The starting design is a 94-residue helical minibinder set against bacterial uL24, a protein of the large ribosomal subunit. Its second helix lies across the target's strands and neighboring loops, its N-terminus meets a target loop, and its third helix adds contacts alongside. All structures and binding effects here, however plausible, are computed rather than measured.

Target sequence: MHVKVGDEVQIIKGKDRPQTAEDRKQPSGKVLRVDRRSQRIIVEGKNMVWKHLRKSEANPQGGRVQREAPIPVANVMLWNEKAGKAERIHYKREDGKKVRYFKSTKTALED

Starting binder, our first baseline: DRRELEELLRLVRKFRRAFEGAKEMSKSERTKLFYKFRETMEPFQGAKGQGELMQQAVAAAYGVTSKDKKVFDENLPRLLEALKKMEEKLERMR

Modelled complex:
């Protein structure tokens, strides 16, 4: 999977994609979790669903919260902050390992 | 009741120690730690009068995931202080 935890991404398909030109000039959010088996990711603040909190002696009120549900990784592109837009990544070798990088700005992505 | 108090205290200590290592972590590692922290502590959001400190800790922990050095440097001490205060309050309840 070319997306890693901590990456900034933009959602390019589905209900959570940017709806205005202004929103398209910003990333959608940070990747909080990846699931390689299902090829899905959790993006902070996106694809919100309701989750019921378990009542317990420590939390007697229980309640419900909204939490991020998984999104197919194919629905996002990595955000190139230097270019101010979402772009495809490429790979290059540095010190014997593959490094993800944006060809347009010649910038590498972190870890 | 007492078992859950001890569990919350154990978790607060665990995450305080984990976040003390945040300066040596990559952005990816800090983000994984934040998600684990938020998910793990969610059932305890109002527990034993800790709701305000918990909200402060979660907000500061999100700041610890930032690639912006200023945001990181501002939020790590806030996070650790909130966790320490929670630990101290829970210790008094034992």
């Amino acid at each position: 999977m070319h997306v890693k935890v901590g990456d900034e991404v933009q959602i390019i398909k589905g209900k959570d994609r940017p709806q205005t030109a202004e929103d398209r000039k910003q990333p959608s959010g940070k990747v909080l979790r990846v699931d390689r088996r299902s090829q899905r990711i959790i993006v902070e603040g996106k694809n919100m669903v309701w989750k019921h909190l378990r009542k317990s002696e420590a939390n007697p009120q229980g309640g419900r919260v909204q939490r991020e549900a998984p999104i197919p990784v194919a629905n996002v592109m990595l955000w190139n902050e230097k270019a101010g837009k979402a772009e495809r990544i490429h790979y290059k070798r540095e010190d014997g390992k593959k490094v993800r990088y944006f060809k347009s700005t010649k910038t590498a992505l972190e870890d | 009741d007492r078992r859950e108090l001890e569990e919350l205290l154990r978790l607060v200590r665990k995450f305080r120690r984990a976040f003390e290592g945040a300066k040596e972590m990559s952005k990816s590692e800090r983000t994984k730690l934040f998600y684990k922290f938020r998910e793990t502590m969610e059932p305890f959001q109002g527990a034993k009068g800790q709701g305000e400190l918990m909200q402060q800790a979660v907000a500061a922990a999100y700041g610890v995931t930032s690639k912006d050095k200023k945001v990181f440097d501002e939020n790590l001490p806030r996070l650790l202080e909130a966790l320490k205060k929670m630990e101290e309050k829970l210790e008094r309840m034992r």

## Design 1: E4->D

Problem: Binder E4 rests against target S56, E57 and A58, hydrogen-bonding to the backbone of E57 and A58 despite sharing E57's negative charge. What does E4->D do?

Solution: It comes out behind in the prediction, with no reliable placement on the target. Aspartate probably keeps the repulsion while losing the reach for those hydrogen bonds.

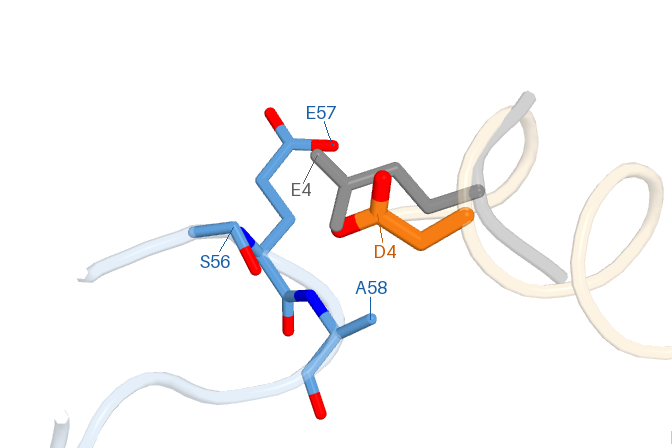
E4->D overlaid on the baseline pose near target S56, E57 and A58, with the old side chain gray, the new one orange and target residues blue. Each close-up shows one of several predicted models, with close polar atoms joined by dashes; a bond that most other predictions lack is treated as absent in the text.

## Design 2: T31->W

Problem: Binder T31, on helix 2, nestles against target V5, G6 and L32. How does T31->W fare?

Solution: The prediction puts it behind, and its binding position is uncertain. A spot that fits threonine may be too tight for tryptophan's rings.

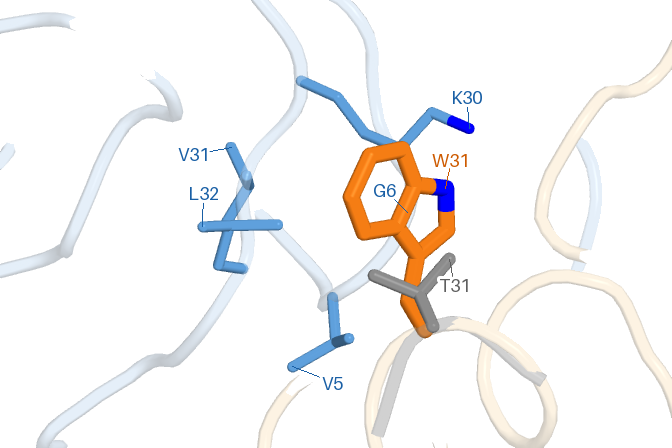
T31->W overlaid on the baseline pose near target V5, G6 and L32.

## Design 3: E4->A

Problem: E4->A removes both the binder's charge beside target E57 and its hydrogen bonds to that loop. How does the trade work out?

Solution: This design comes out ahead in the prediction and becomes the baseline. A4 still touches target A58, though binder A47 loses its packing there. Relief from repulsion seems to outweigh the lost bonds, a benefit aspartate cannot offer.

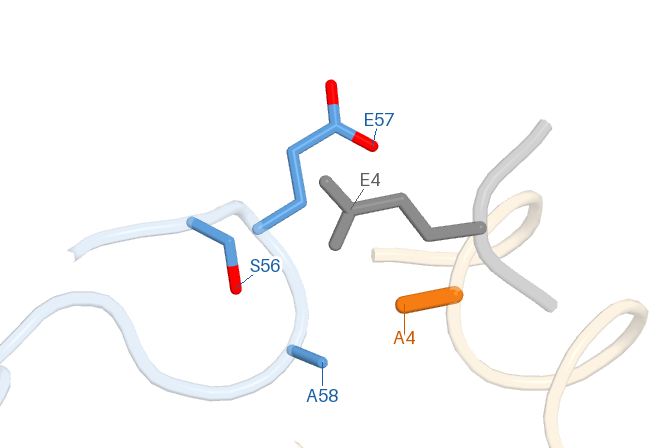
E4->A beside target S56, E57 and A58.

## Design 4: R38->E

Problem: Binder R38, on helix 2, forms a salt bridge with target E68 and lies against the like-charged target R67. What happens with R38->E?

Solution: It falls far behind in the prediction, without a dependable pose. Glutamate might attract R67, but it would also turn the bridge to E68 into a repulsion.

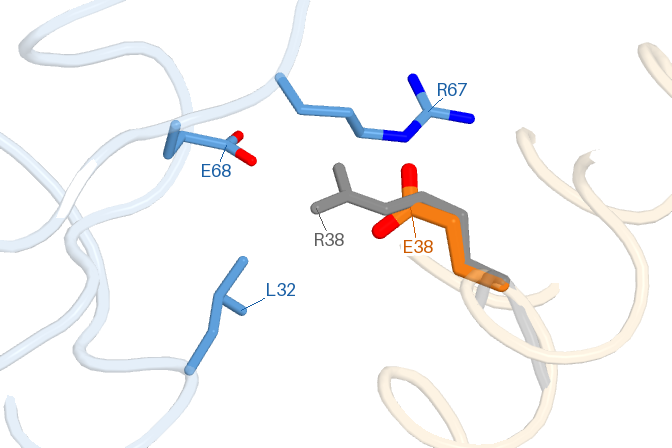
R38->E overlaid on the baseline pose near target L32, R67 and E68.

## Design 5: R38->Q and Y62->W

Problem: Binder R38 meets target R67 and E68, while Y62, on binder helix 3, leans on target E44. What about R38->Q with Y62->W?

Solution: The pair comes out far behind in the prediction and cannot be placed reliably. Losing the salt bridge is a plausible cause, but the bulkier tryptophan may contribute.

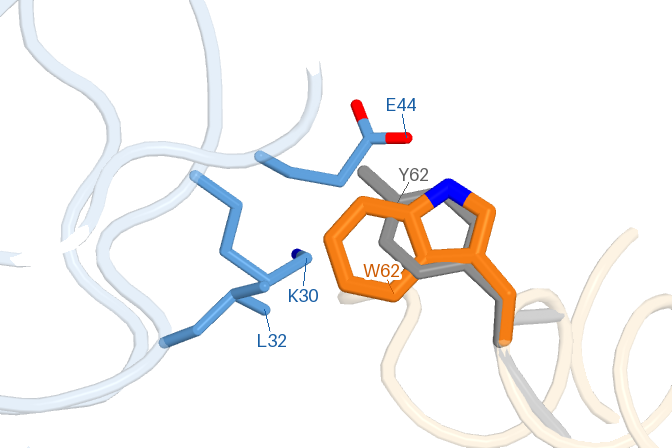
Y62->W overlaid on the baseline pose near target K30, L32 and E44.

## Design 6: K27->V

Problem: Binder K27, early in helix 2, touches target G6 and hydrogen-bonds to its backbone. Where does K27->V land?

Solution: Far ahead in the prediction, making it the new baseline. Valine only grazes target G6, K30 and E110, so the contacts do not explain the gain. Removing a flexible, positive side chain near target K30 might help.

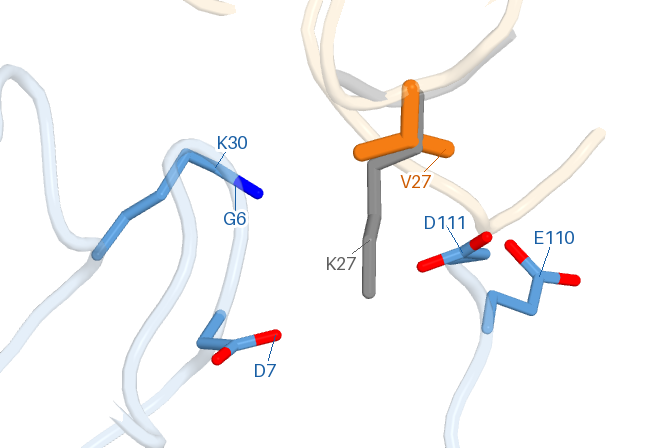
K27->V among target G6, D7, K30, E110 and D111.

## Design 7: R38->K

Problem: R38->K keeps the binder's positive charge where arginine contacts target R67 and E68. How does lysine compare?

Solution: The prediction leaves it far behind. K38 still bridges to E68 but no longer lies against R67, and binder E42 shifts its packing from target K51 to V65. Charge alone appears insufficient. Arginines can stack their flat guanidinium groups despite like charges, which may be what lysine misses.

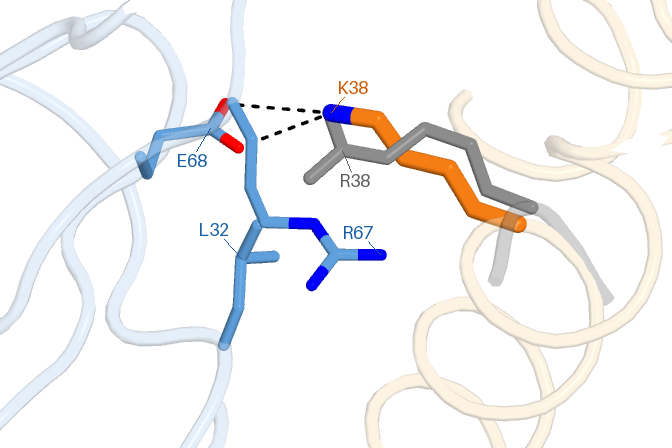
R38->K beside target L32, R67 and E68.

## Design 8: R3->K and R38->Q

Problem: Binder R3, on helix 1, forms a salt bridge with target E57, as binder R38 does with target E68. What follows from R3->K with R38->Q?

Solution: This design ends up far behind in the prediction, with no trustworthy pose. Neither mutation is isolated, though the other results at position 38 cast suspicion on the glutamine.

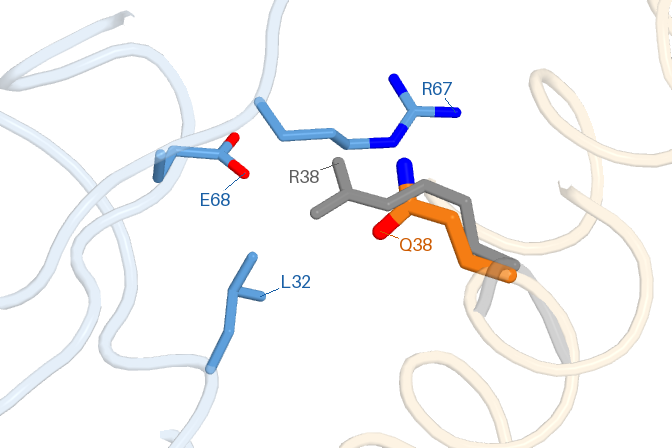
R38->Q overlaid on the baseline pose near target L32, R67 and E68.

## Design 9: E42->Q

Problem: Binder E42, ending helix 2, forms salt bridges with target K51 and R67 and touches L53. What does the neutral E42->Q do?

Solution: It comes out far behind in the prediction. Q42 contacts target L53, V65 and R67, hydrogen-bonding to R67. Elsewhere, binder E39 gains a bridge to R67 and binder A4 loses contact with target A58. Since glutamine has nearly the same shape, this basic patch probably needs the charge at position 42.

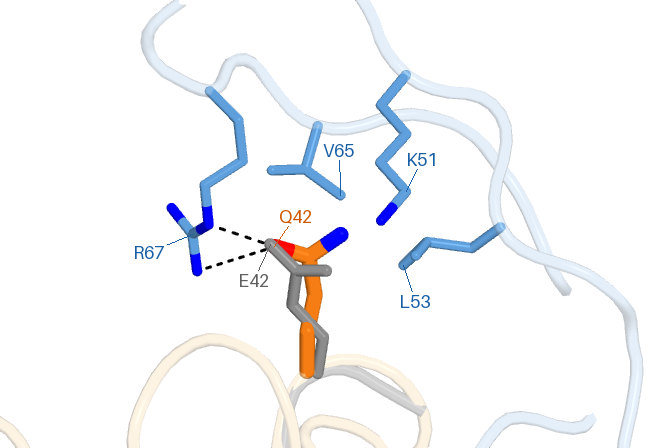
E42->Q beside target K51, L53, V65 and R67.

## Design 10: D1->S and Y62->Q

Problem: Binder D1 hydrogen-bonds through its backbone to target E57, and binder Y62 rests on target K30 and E44. How do D1->S and Y62->Q fare together?

Solution: They come out ahead in the prediction, and both join the baseline. S1 touches and hydrogen-bonds to E57, Q62 does likewise with E44, and binder T65 gains a hydrogen bond to K30. Neutral hydrogen-bond donors plausibly suit these acidic partners, but the credit cannot be divided.

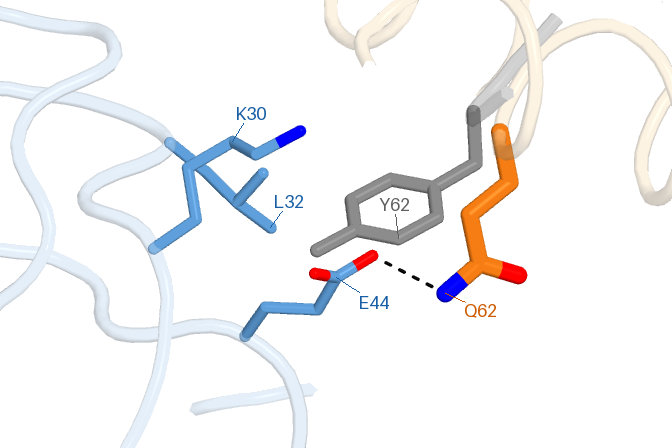
Y62->Q beside target K30, L32 and E44.

## Design 11: F34->W

Problem: Binder F34, midway along helix 2, makes a hydrophobic contact with target L32. What does the larger ring of F34->W bring?

Solution: The design lands behind in the prediction. W34 still sits against L32, so the contacts offer no clear explanation. The extra bulk may fit less comfortably.

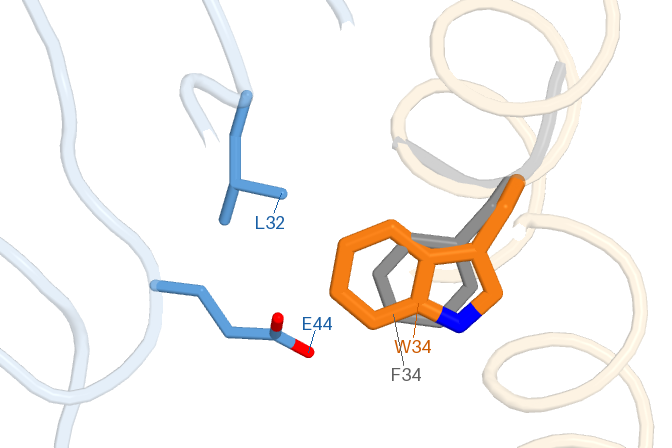
F34->W beside target L32 and E44.

## Design 12: A47->L

Problem: Binder A47, in the loop after helix 2, only brushes target A58. Does A47->L change things?

Solution: It comes out about level in the prediction and is not kept. L47 settles against A58 and their backbones form a hydrogen bond, but extra contact here apparently adds little.

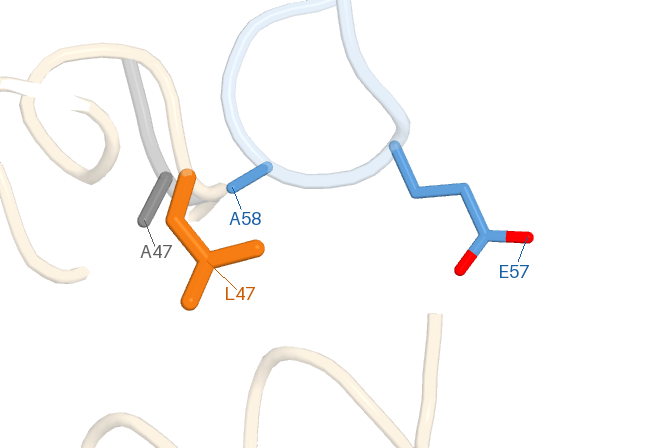
A47->L beside target E57 and A58.

## Design 13: R17->K and Q50->L

Problem: Neither binder R17, on helix 1, nor binder Q50, in a loop, touches the target consistently. What do R17->K and Q50->L do?

Solution: The prediction is essentially a tie, and the baseline stands. Binder A47 gains a backbone hydrogen bond with target A58, but both new residues stay off the interface, which likely explains the result.

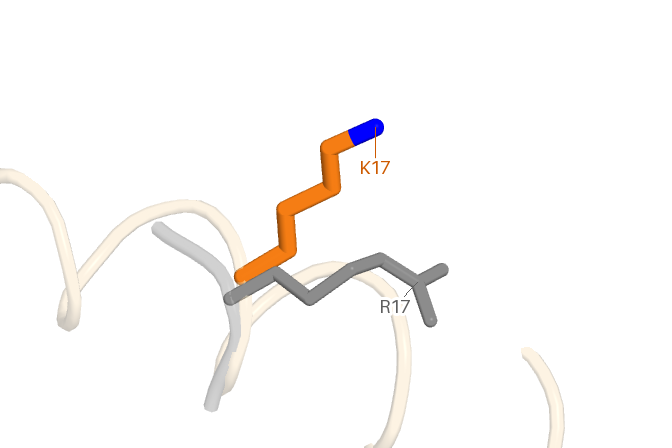
R17->K, with no target residue close enough to draw.

## Design 14: F34->R

Problem: F34->R puts a charge where the binder's phenyl ring meets target L32. How does it compare?

Solution: Arginine comes out behind in the prediction. It forms a salt bridge with target E44 but gives up L32. Binder Q62 also loses its packing against E44, and binder K67 its bridge to target E81. The new ion pair seems not to repay those losses.

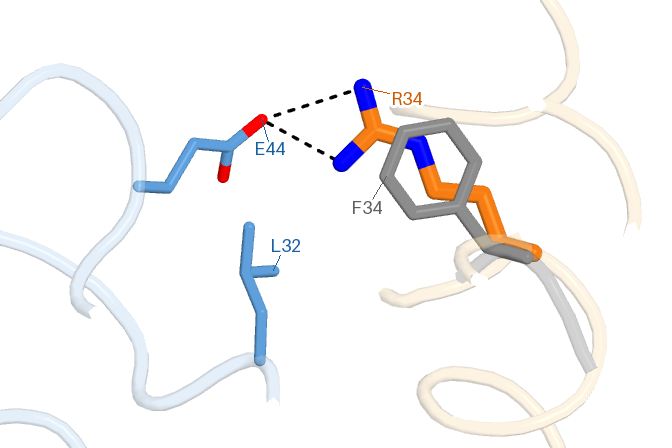
F34->R beside target L32 and E44.

## Design 15: P43->L

Problem: Binder P43, just past helix 2, skims target S56, A58 and N59. What happens with P43->L?

Solution: It draws about even in the prediction, so proline stays. Leucine skims the same residues. Binder G46 gains a backbone hydrogen bond to target N59, while binder T31 and E42 lose packing against target G6 and K30's fellow lysine K51, respectively. These shifts may cancel out.

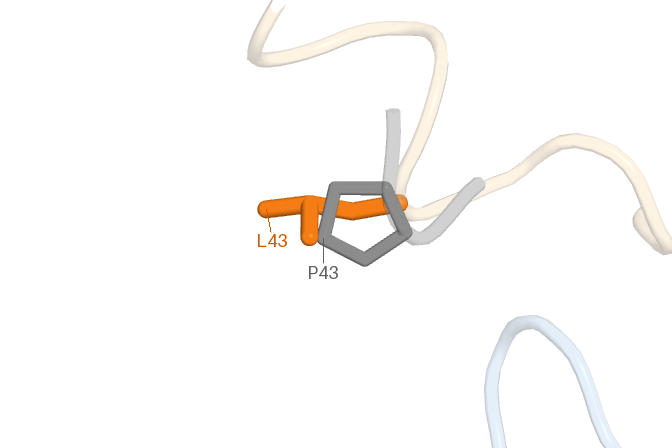
P43->L, with no target residue near enough to show.

## Design 16: Q45->Y

Problem: Binder Q45, in the same loop, makes glancing contact with target L53. Where does Q45->Y land?

Solution: Roughly level in the prediction, and it is not carried forward. Y45 lies against target L53 and V65 and hydrogen-bonds to R67, while binder A47 gains a backbone bond with target A58. The contacts do not reveal why this fuller interface brings no advantage.

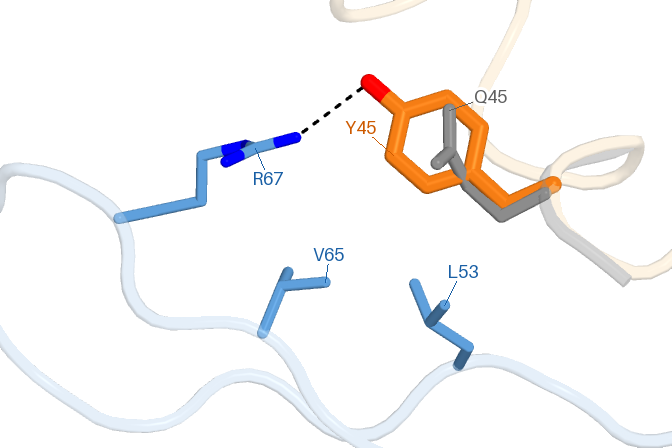
Q45->Y beside target L53, V65 and R67.

## Design 17: F34->L

Problem: F34->L swaps the binder's ring against target L32 for a smaller hydrophobic group. What is the effect?

Solution: The prediction places it far behind. Leucine hardly reaches L32, binder R38 loses its packing against target R67, and binder Q62 loses its hold on target E44. Taken with the tryptophan and arginine results, this suggests that phenylalanine has the size and shape to cover L32 while supporting its neighbors.

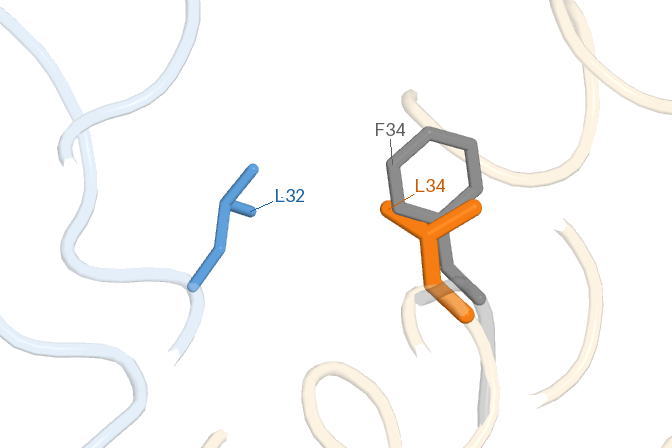
F34->L beside target L32.

## Design 18: S26->N

Problem: Binder S26, in the loop before helix 2, lightly touches target D111. What does S26->N do?

Solution: The design is about even in the prediction, leaving the baseline unchanged. N26 only brushes target E110 and D111, and binder T31 gains contact with target K30. Position 26 may be too peripheral for this swap to matter.

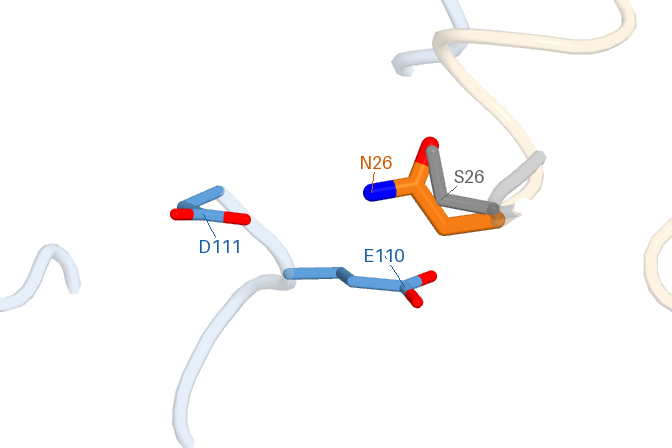
S26->N beside target E110 and D111.

## Design 19: A4->N and Y35->D

Problem: Binder A4 touches target E57 and A58, and Y35, on binder helix 2, covers target L32 and R33. How do A4->N and Y35->D fare?

Solution: Together they come out far behind in the prediction, with no reliable binding position. Replacing an aromatic ring with a short acid beside hydrophobic L32 is a likely cause, though the asparagine cannot be ruled out.

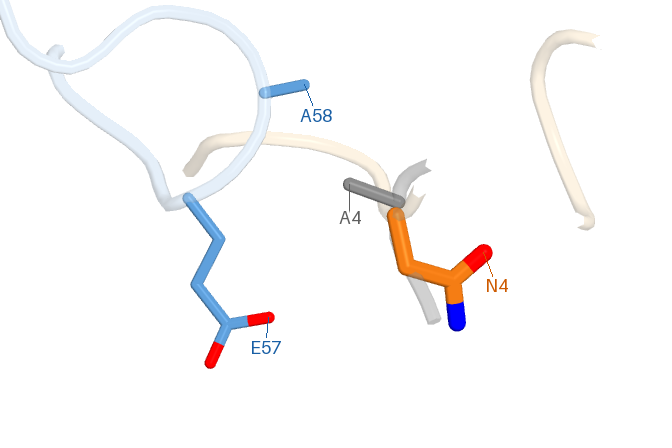
A4->N overlaid on the baseline pose near target E57 and A58.

## What the target wants

The best overall is design 10, carrying D1->S, E4->A, K27->V and Y62->Q. It comes out far ahead of the start in the prediction, with a confidently modelled interface.

Final binder: SRRALEELLRLVRKFRRAFEGAKEMSVSERTKLFYKFRETMEPFQGAKGQGELMQQAVAAAQGVTSKDKKVFDENLPRLLEALKKMEEKLERMR

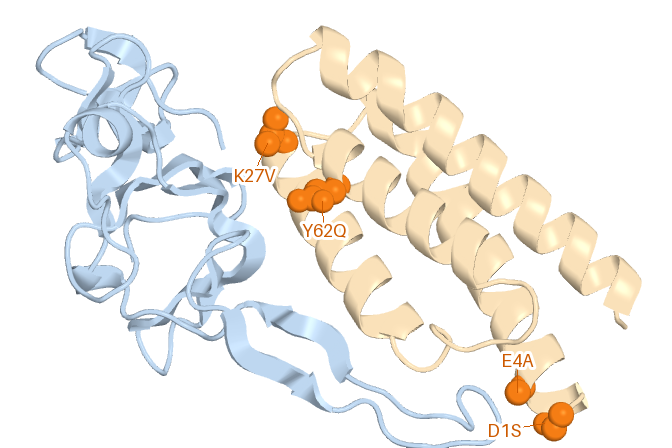
The final complex, with the target pale blue, the binder pale orange and side chains that differ from the start as orange spheres.

The predictions favor an interface carried by binder helix 2. Around target L32, they prefer a compact residue at binder position 31, phenylalanine at 34 and probably the tyrosine at 35, which is only changed as part of a pair. Further along, they favor arginine at 38 against target R67 and E68, and glutamate at 42 bridging target K51 and R67. Even the conservative mutations F34->L, R38->K and E42->Q carry large predicted costs.

Around that core, the predictions favor valine over lysine at binder position 27 and alanine over an acid at 4, next to target E57. Serine at 1 and glutamine at 62 are favored as a pair, offering neutral hydrogen bonds to target E57 and E44. Larger side chains at binder loop positions 26, 43, 45 and 47 make little predicted difference, even when they add contacts. The changes to avoid, on this computed evidence, are negative charge at position 4, bulk at 31, and any loss of the ring at 34 or the charged side chains at 38 and 42.